# Designing a minibinder against a bacterial Clan AA aspartic protease

The target is a bacterial Clan AA aspartic protease of the AF_0612 family, possibly just one domain of it.

Target sequence: MGFVYAMTEVTNVAGDGGCYRASFLVDTGAIDTVIPANELDTIGVARKNKRSYELADGSHVSYDAGYALVRIGGEEVAANVIFGENDTEPLLGVTALESAGFVVDPVNRVLKKVVMPLK

Starting minibinder: SRRFRRFIRRLLRRILRRMGRRTLDRLRNKEDVTIFDGDYVVDIEPNGDRFTFELYRLDDDGRYRLLATGSFTIREDRDGDYDFDIRLDR

A model of the two together, with the target as the first chain:
């Protein structure tokens, strides 16, 4: 068993707040991309709404969410990002990966670039 | 060729430095790591006191093609920066 990472760059949608660059853990069990809140604050990503989660013990936790530009390889997409704990490992969720044209191959533990024929 | 091998060493060193401490710590804890960086993919596996690697490049067809294999070590210098001794296979 191994871990899959993707080198990822994140900027605010205006493009005026600098860049957060890191290796993001590819997590096929996560819908949303999660980034340390202090890193998102540093690059000027605005908090736009909240996402609530129910923990296994029935309690709830809420995280702020916003939108950022996320660049994976040569593809840049606008994605929903969760303001995670400051010490969290940054995670790439399924929606950002698929928006950038990648599919996770769980058998081979690789990201595949989807090449779509033009019609 | 000597130019190609130099290119591969530079490329791999750049990728390894960009991985960051958390990702490198997984390697030091003997976990396998695959990292995607642009058009490149590096599969890394602990092997004794070294780490073996396979380096691939994404082609226009969306397939990853093998560029190089080899091994490296990880050393931490006094400033907390990592250094890599990279050895390419034939």
């Amino acid at each position: 068993m191994g871990f899959v990472y993707a080198m990822t760059e994140v900027t605010n949608v205006a493009g005026d707040g600098g860049c957060y660059r890191a290796s993001f853990l590819v997590d096929t069990g996560a819908i949303d991309t999660v980034i340390p809140a202090n890193e998102l604050d540093t690059i000027g990503v605005a908090r736009k709404n909240k996402r609530s989660y129910e923990l296994a013990d029935g309690s709830h936790v809420s995280y702020d969410a916003g939108y950022a530009l996320v660049r994976i390889g040569g593809e840049e997409v606008a994605a929903n990002v969760i303001f995670g704990e400051n010490d969290t490992e940054p995670l790439l969720g399924v929606t950002a990966l698929e928006s950038a044209g990648f599919v996770v191959d769980p058998v081979n533990r690789v990201l595949k670039k989807v090449v779509m024929p033009l019609k | 060729s000597r130019r190609f091998r130099r290119f591969i060493r530079r490329l791999l060193r750049r990728i390894l430095r960009r991985m960051g401490r958390r990702t490198l710590d997984r390697l030091r804890n003997k976990e396998d790591v695959t990292i995607f960086d642009g058009d490149y993919v590096v599969d890394i596996e602990p092997n004794g006191d070294r780490f073996t690697f396979e380096l691939y490049r994404l082609d226009d067809d969306g397939r990853y093609r093998l560029l190089a294999t080899g091994s490296f070590t990880i050393r931490e210098d006094r400033d907390g920066d990592y250094d890599f001794d990279i050895r390419l296979d034939r």

All structures and outcomes here are computed, and none has been measured in the lab.

## The binder's first strand and its surroundings

Step 1 tries R26Y/G38T, and predicted binding is sharply reduced. Arg26, on the binder's second helix, lies against the target's Phe3 and Tyr5, hydrogen bonds to Tyr5 and forms a salt bridge with Glu89. Gly38, in a loop, only grazes the target's Gly73. The variant cannot be placed reliably. Tyrosine cannot supply that salt bridge, a plausible cost, but threonine may also strain the loop.

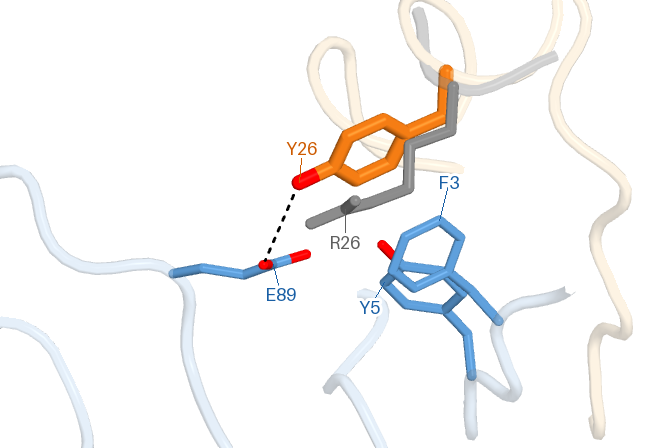
R26Y beside the target's Phe3, Tyr5 and Glu89, with the old side chain gray, the new one orange and target residues blue. Dashes in these pictures mark polar contacts in a single prediction; the text follows the consensus of the predictions, so the two can differ.

With D32N/I35R, step 2 is expected to be a much weaker binder. Both positions belong to the binder's first strand, where Asp32 pairs its backbone with the target's Phe3 and Ile35 rests against Tyr5 and Met7. No dependable complex emerges. Putting a charge against those largely nonpolar side chains is the likelier problem, though the pair cannot be separated.

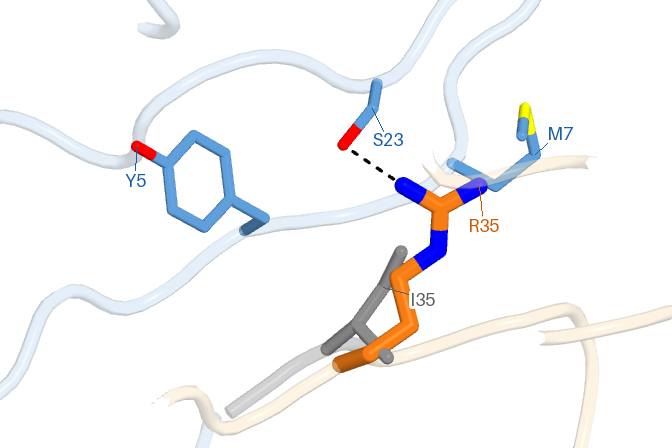
I35R with the target's Tyr5, Met7 and Ser23.

Step 3 makes E31D/R75E, and predicted binding is improved. The shorter Asp31 touches the target's Phe3 from the binder's loop just as glutamate does. Position 75, on the fourth strand, has no lasting target contact with either charge. The contacts do not explain the gain, but both substitutions are carried forward.

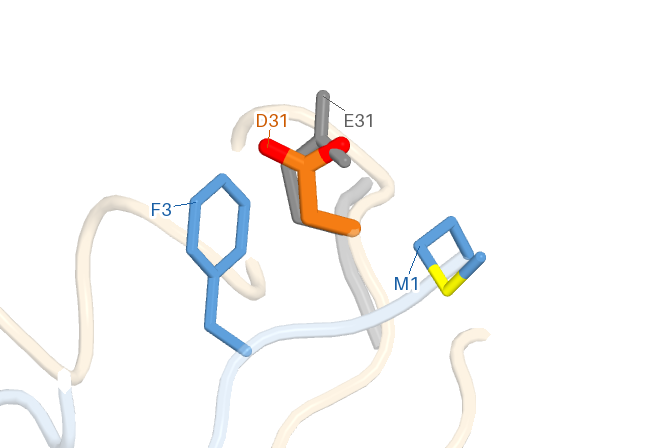
E31D near the target's Met1 and Phe3.

D31S/G38N/G62F, in step 4, leaves predicted binding essentially unchanged. Ser31 still meets the target's Phe3, and Asn38 brushes Gly73 and Gly74. On the binder's fourth strand, Phe62 leans against the target's Lys113, where glycine only skims Val115. The extra contact brings no net benefit, and the set is not kept.

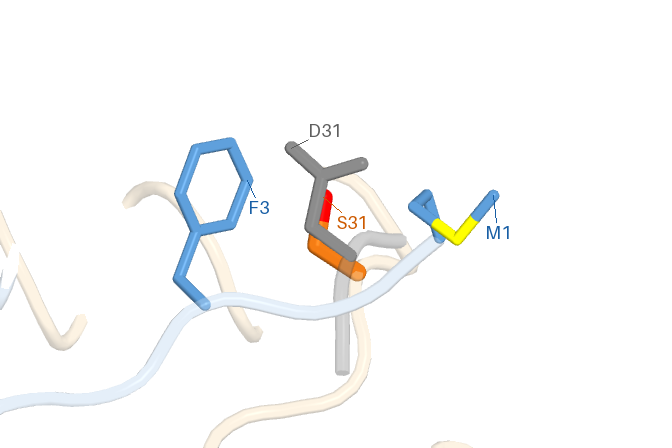
D31S alongside the target's Met1 and Phe3.

Step 5, V33A/G62S, scores below the best design so far. Ala33 still reaches the target's Tyr5 from the first strand, but the binder's Arg26 no longer lies against that ring. Ser62 makes only a glancing contact with the target's Lys113. Valine, bulkier and better suited to strands, may help hold the cluster around Tyr5 together.

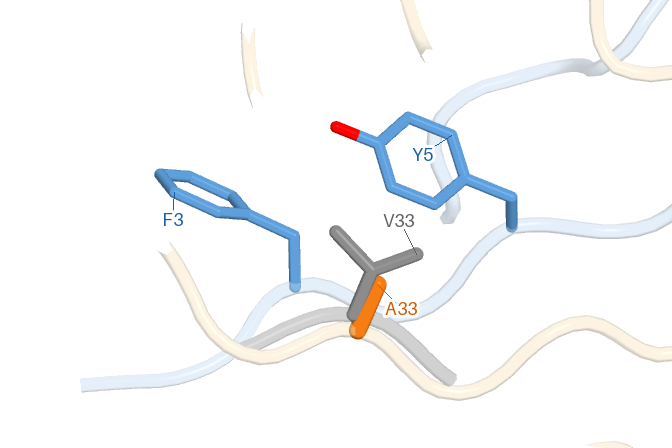
V33A with the target's Phe3 and Tyr5.

In step 6, D37Q/L58K is predicted to bind far worse. Asp37 ends the binder's first strand against the target's Met7, while Leu58, on the third strand, lightly touches Lys113. The variant has no trustworthy placement. A lysine facing a lysine could be repulsive, and losing leucine could loosen the binder's fold, but the glutamine may matter too.

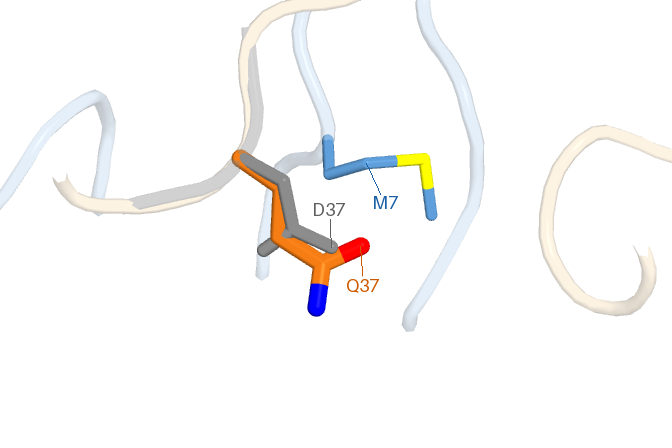
D37Q next to the target's Met7.

## The second helix, facing the target's Tyr5 and Glu89

Step 7 combines R22T/R26Y and scores far below the best design so far. The binder's Arg22 hydrogen bonds to the backbone of the target's Asp87 and lies along Glu89, so this pair removes both arginines facing that acidic stretch. The model settles on no clear complex. R26Y is shared with step 1, which casts suspicion on it without isolating it.

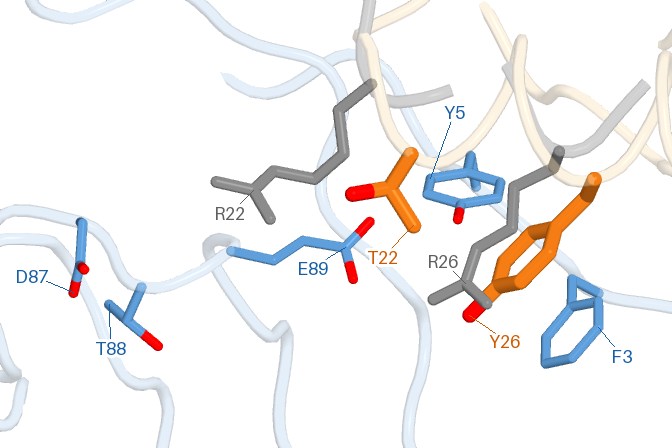
R26Y and R22T with the target's Phe3, Tyr5, Asp87, Thr88 and Glu89.

For R22E/T23D/E45S in step 8, predicted binding is again greatly reduced. The binder's Thr23 sits against the target's Tyr5 and hydrogen bonds to Ser23, whereas Glu45, on the second strand, stays clear of the target. With no reliable arrangement to inspect, one guess is that aspartate is poorly tolerated against the ring, especially with another new acid beside it.

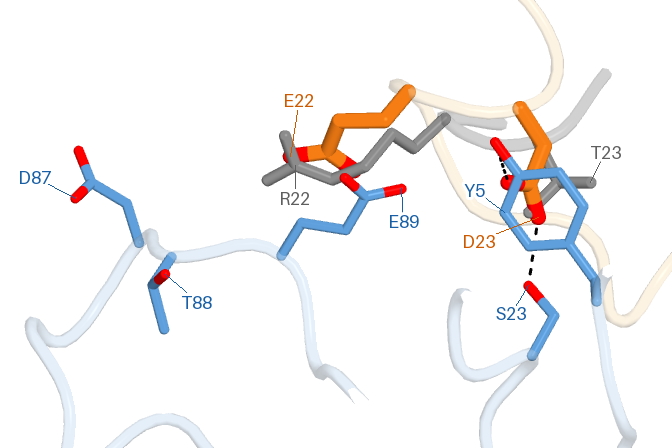
T23D and R22E near the target's Tyr5, Ser23, Asp87, Thr88 and Glu89.

Step 9 introduces R22M/R26I/V33R, which is expected to be a far weaker binder. Nonpolar residues replace both of these helix arginines, and a charged one replaces the valine touching the target's Tyr5. Again the binding mode is unresolved. Every variant lacking Arg26 has fared badly, suggesting that its combination of a long aliphatic stem and a charged tip suits this site.

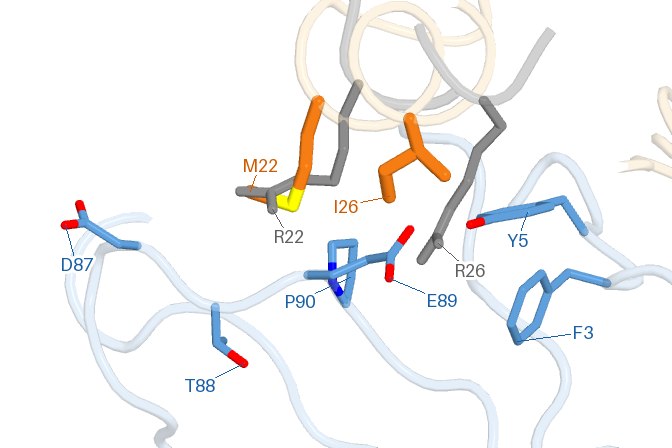
R22M and R26I with the target's Phe3, Tyr5 and the stretch from Asp87 to Pro90.

R22E/T23A, step 10, is predicted to bind better. Glu22 still lies along the target's Glu89, though it gives up the hydrogen bond to Asp87 and brings like charges close together. Ala23 keeps the Tyr5 contact but loses the bond to the target's Ser23. These contacts do not account for the gain; alanine's preference for helices might. Since Glu22 is tolerated here, step 8's loss probably involves Asp23 or Ser45. Both substitutions join the best design so far.

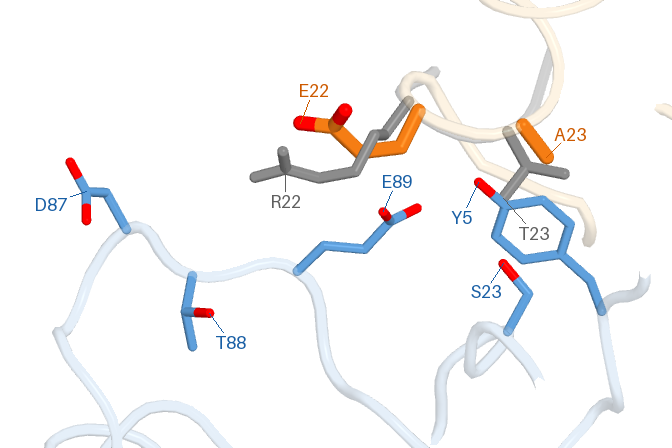
R22E and T23A beside the target's Tyr5, Ser23, Asp87, Thr88 and Glu89.

## Binder position 36 and the hydrophobic patch

Step 11 tests F36L/F51Y, and predicted binding is about the same. Phe36 pairs its backbone with the target's Tyr5 and Met7, and its ring nestles among Val4, Ala6, Val110 and Leu111. Leucine keeps the pairing and touches Ala6, Phe102 and Leu111. Position 51, on the third strand, stays off the interface.

Elsewhere, the binder's Thr34 gains contact with Val4 and Leu58 with Lys113, while Ile35 loses Tyr5 and Ala6, and Tyr64 loses its hydrogen bond to the Leu111 backbone. The trades appear to cancel, and the pair is set aside.

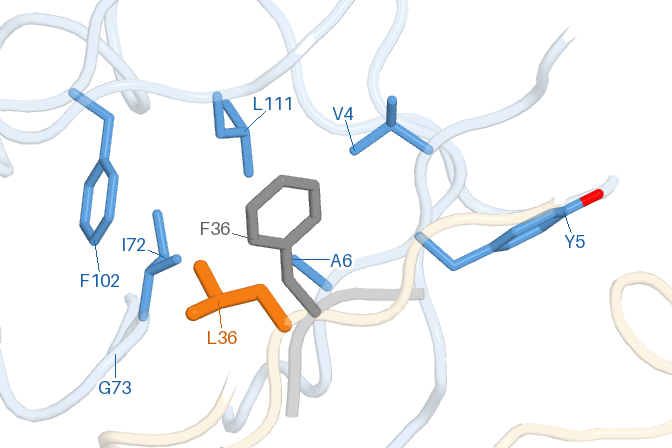
F36L among the target's Val4, Tyr5, Ala6, Ile72, Gly73, Phe102 and Leu111.

Step 12, D25N/F36L, also scores level with the best design so far. Position 25, on the second helix, has no persistent target contact, and Leu36 sits as in step 11. The binder's Glu22 picks up the target's Tyr5 and Thr34 picks up Val4, but Ile35 again slips from Tyr5 and Ala6, and Arg26 loses its salt bridge. Neither substitution is kept. Arg26 may therefore owe its apparent value to more than that bridge.

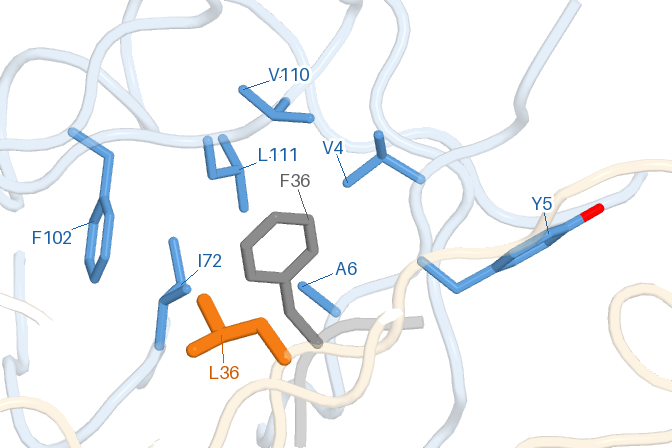
F36L with the target's Val4, Tyr5, Ala6, Ile72, Phe102, Val110 and Leu111.

With D31H/F36P in step 13, predicted binding is drastically reduced, and the binder finds no convincing position. Histidine replaces the loop aspartate beside the target's Phe3, a site that has accepted several residues. Proline is the stronger suspect because it lacks the backbone NH needed for the strand pairing at position 36.

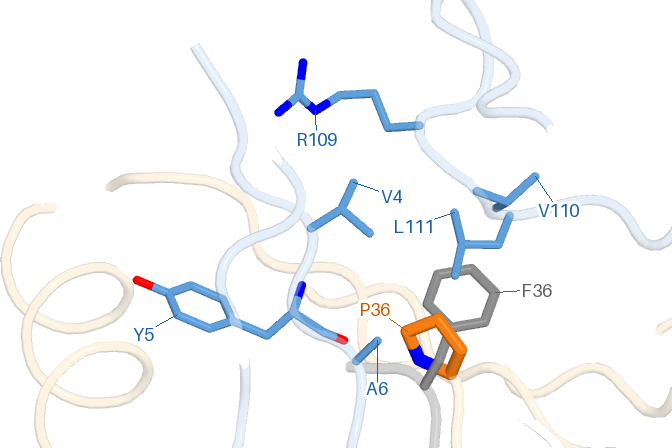
F36P near the target's Val4, Tyr5, Ala6, Arg109, Val110 and Leu111.

Step 14 pairs F36L/D37I and is expected to be a weaker binder. Ile37 touches the target's Met7 as aspartate does, and Leu36 keeps its backbone bonds but reaches only Ala6 and Phe102. Although the binder's Thr34 gains Val4, Arg18 loses Met7, Ile35 loses Ala6 and Tyr64 loses its bond to Leu111. Since F36L appears in two neutral variants, Ile37 is the likelier cause.

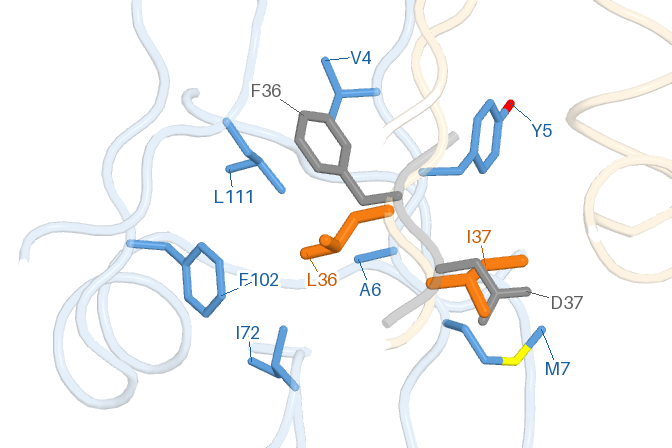
F36L and D37I with the target's Val4, Tyr5, Ala6, Met7, Ile72, Phe102 and Leu111.

## Along the paired strands

In step 15, G20P/T34S/V41I is predicted to bind worse. The binder's loop Gly20 hardly reaches the target's Ser23, while proline presses against both Ser23 and Tyr5. Ser34 preserves threonine's backbone pairing with Phe3 and Tyr5, and position 41, on the second strand, remains away from the target. The binder's Met19 loses its backbone hydrogen bond to Ser23, and Ile35 loses Ala6. A rigid proline may distort the turn between the helices.

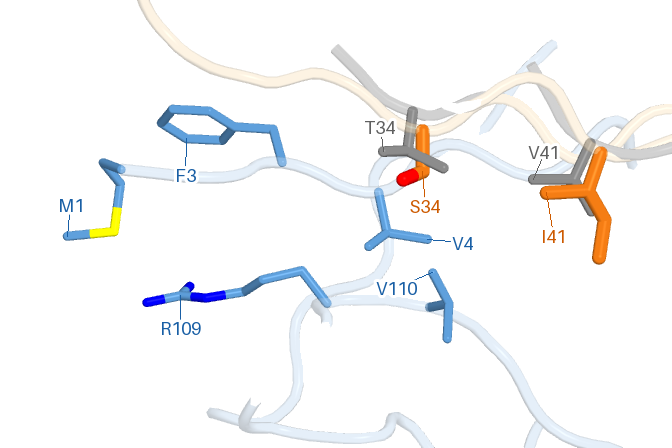
T34S beside the target's Met1, Phe3, Val4, Arg109 and Val110.

Step 16 brings together L12M/T34S/F36L and scores above the best design so far. This time Ser34 adds a hydrogen bond to the backbone of the target's Arg109 and a contact with Val110, while Leu36 meets Ala6, Phe102 and Leu111. The binder's Leu58 and Tyr64 settle against Lys113 and Lys112 respectively, though Ile35 loses Ala6.

Position 12, on the first helix, has no regular target contact before or after. Smaller side chains at 34 and 36 may together allow a closer fit, but Met12 could also contribute. All three are carried forward.

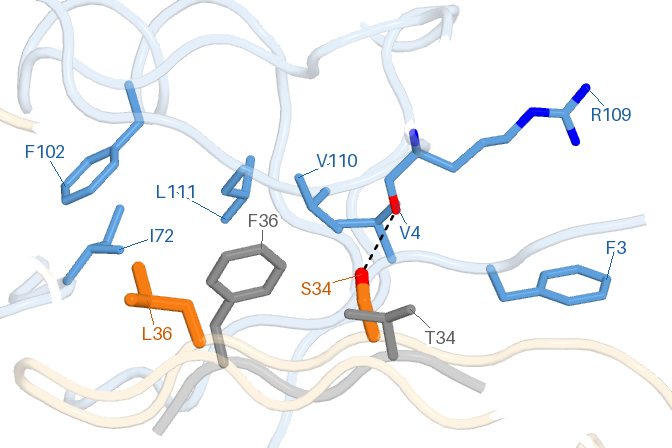
F36L and T34S among the target's Phe3, Val4, Ile72, Phe102, Arg109, Val110 and Leu111.

L36Q/G38F, in step 17, is expected to be a much weaker binder. Gln36 retains the backbone pairing and the target's Leu111 but loses Ala6 and Phe102. Phe38 rests on the target's Gly74, and the binder's Tyr64 leaves Lys112. A polar amide probably suits the hydrophobic patch poorly, although the bulky loop residue may share the blame.

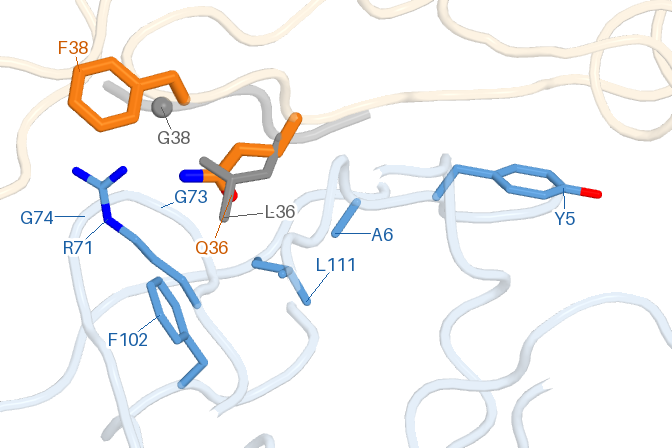
L36Q and G38F with the target's Tyr5, Ala6, Arg71, Gly73, Gly74, Phe102 and Leu111.

Step 18 makes R18K/S34R, and predicted binding is strongly reduced. Lys18, on the first helix, keeps arginine's contact with the target's Met7. Arg34 retains serine's contacts and adds the target's Val4 and a hydrogen bond to the Asn108 backbone. The binder's Leu36 also gains Val4.

However, the bond to the target's Ser23 shifts from the binder's Met19 to Gly20, Asp32 loses its pairing with Met1, and Ile35 loses Tyr5. The large arginine may push the strands out of their preferred fit, though Lys18's role is not separated. The pair is dropped.

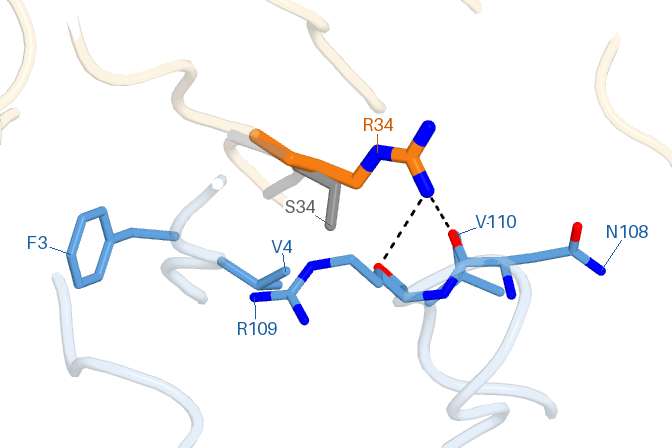
S34R near the target's Phe3, Val4, Asn108, Arg109 and Val110.

## The resulting complex

The best design overall comes from step 16 and carries L12M/R22E/T23A/E31D/T34S/F36L/R75E. It is predicted to bind far better than the starting design, with a confidently modelled interface.

Final minibinder: SRRFRRFIRRLMRRILRRMGREALDRLRNKDDVSILDGDYVVDIEPNGDRFTFELYRLDDDGRYRLLATGSFTIEEDRDGDYDFDIRLDR

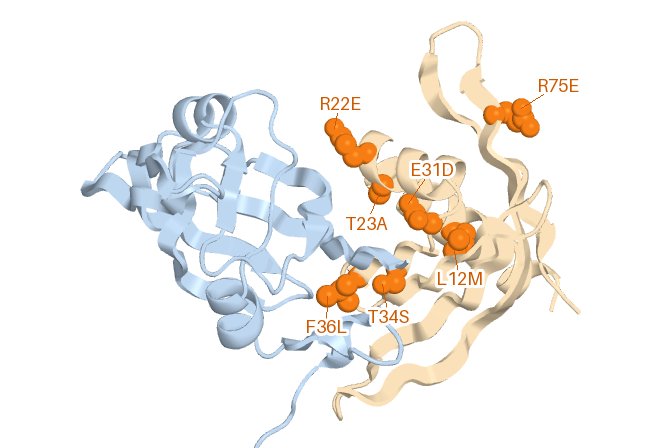
The whole final complex, with the target pale blue, the binder pale orange and the side chains that differ from the start as orange spheres.

## What this target wants from a binder

The predictions favor a binder strand whose positions 32, 34 and 36 pair with the target's backbone between Met1 and Met7. Position 36 suits a hydrophobic residue, leucine or phenylalanine, facing the patch around the target's Ala6 and Leu111. Position 34 suits a small hydroxyl side chain, and serine alongside Leu36 can reach the target's Arg109 backbone.

Around the target's Phe3 and Tyr5, the favored binder residues are Arg26, which also reaches Glu89, and the nonpolar Ala23, Val33 and Ile35. Asp37 against the target's Met7, and Leu58 and Tyr64 near Leu111 to Lys113, complete the modelled interface. Binder positions 22 and 31 appear more forgiving.

Though the evidence comes from combined substitutions, the predictions argue against replacing Arg26 or Asp37, placing proline at 20 or 36, using glutamine at 36, or introducing charges at 23, 33, 34, 35 or 58. Added contacts alone do not ensure better predicted binding, and the designs that score best keep the strand pairing and its nonpolar surroundings intact.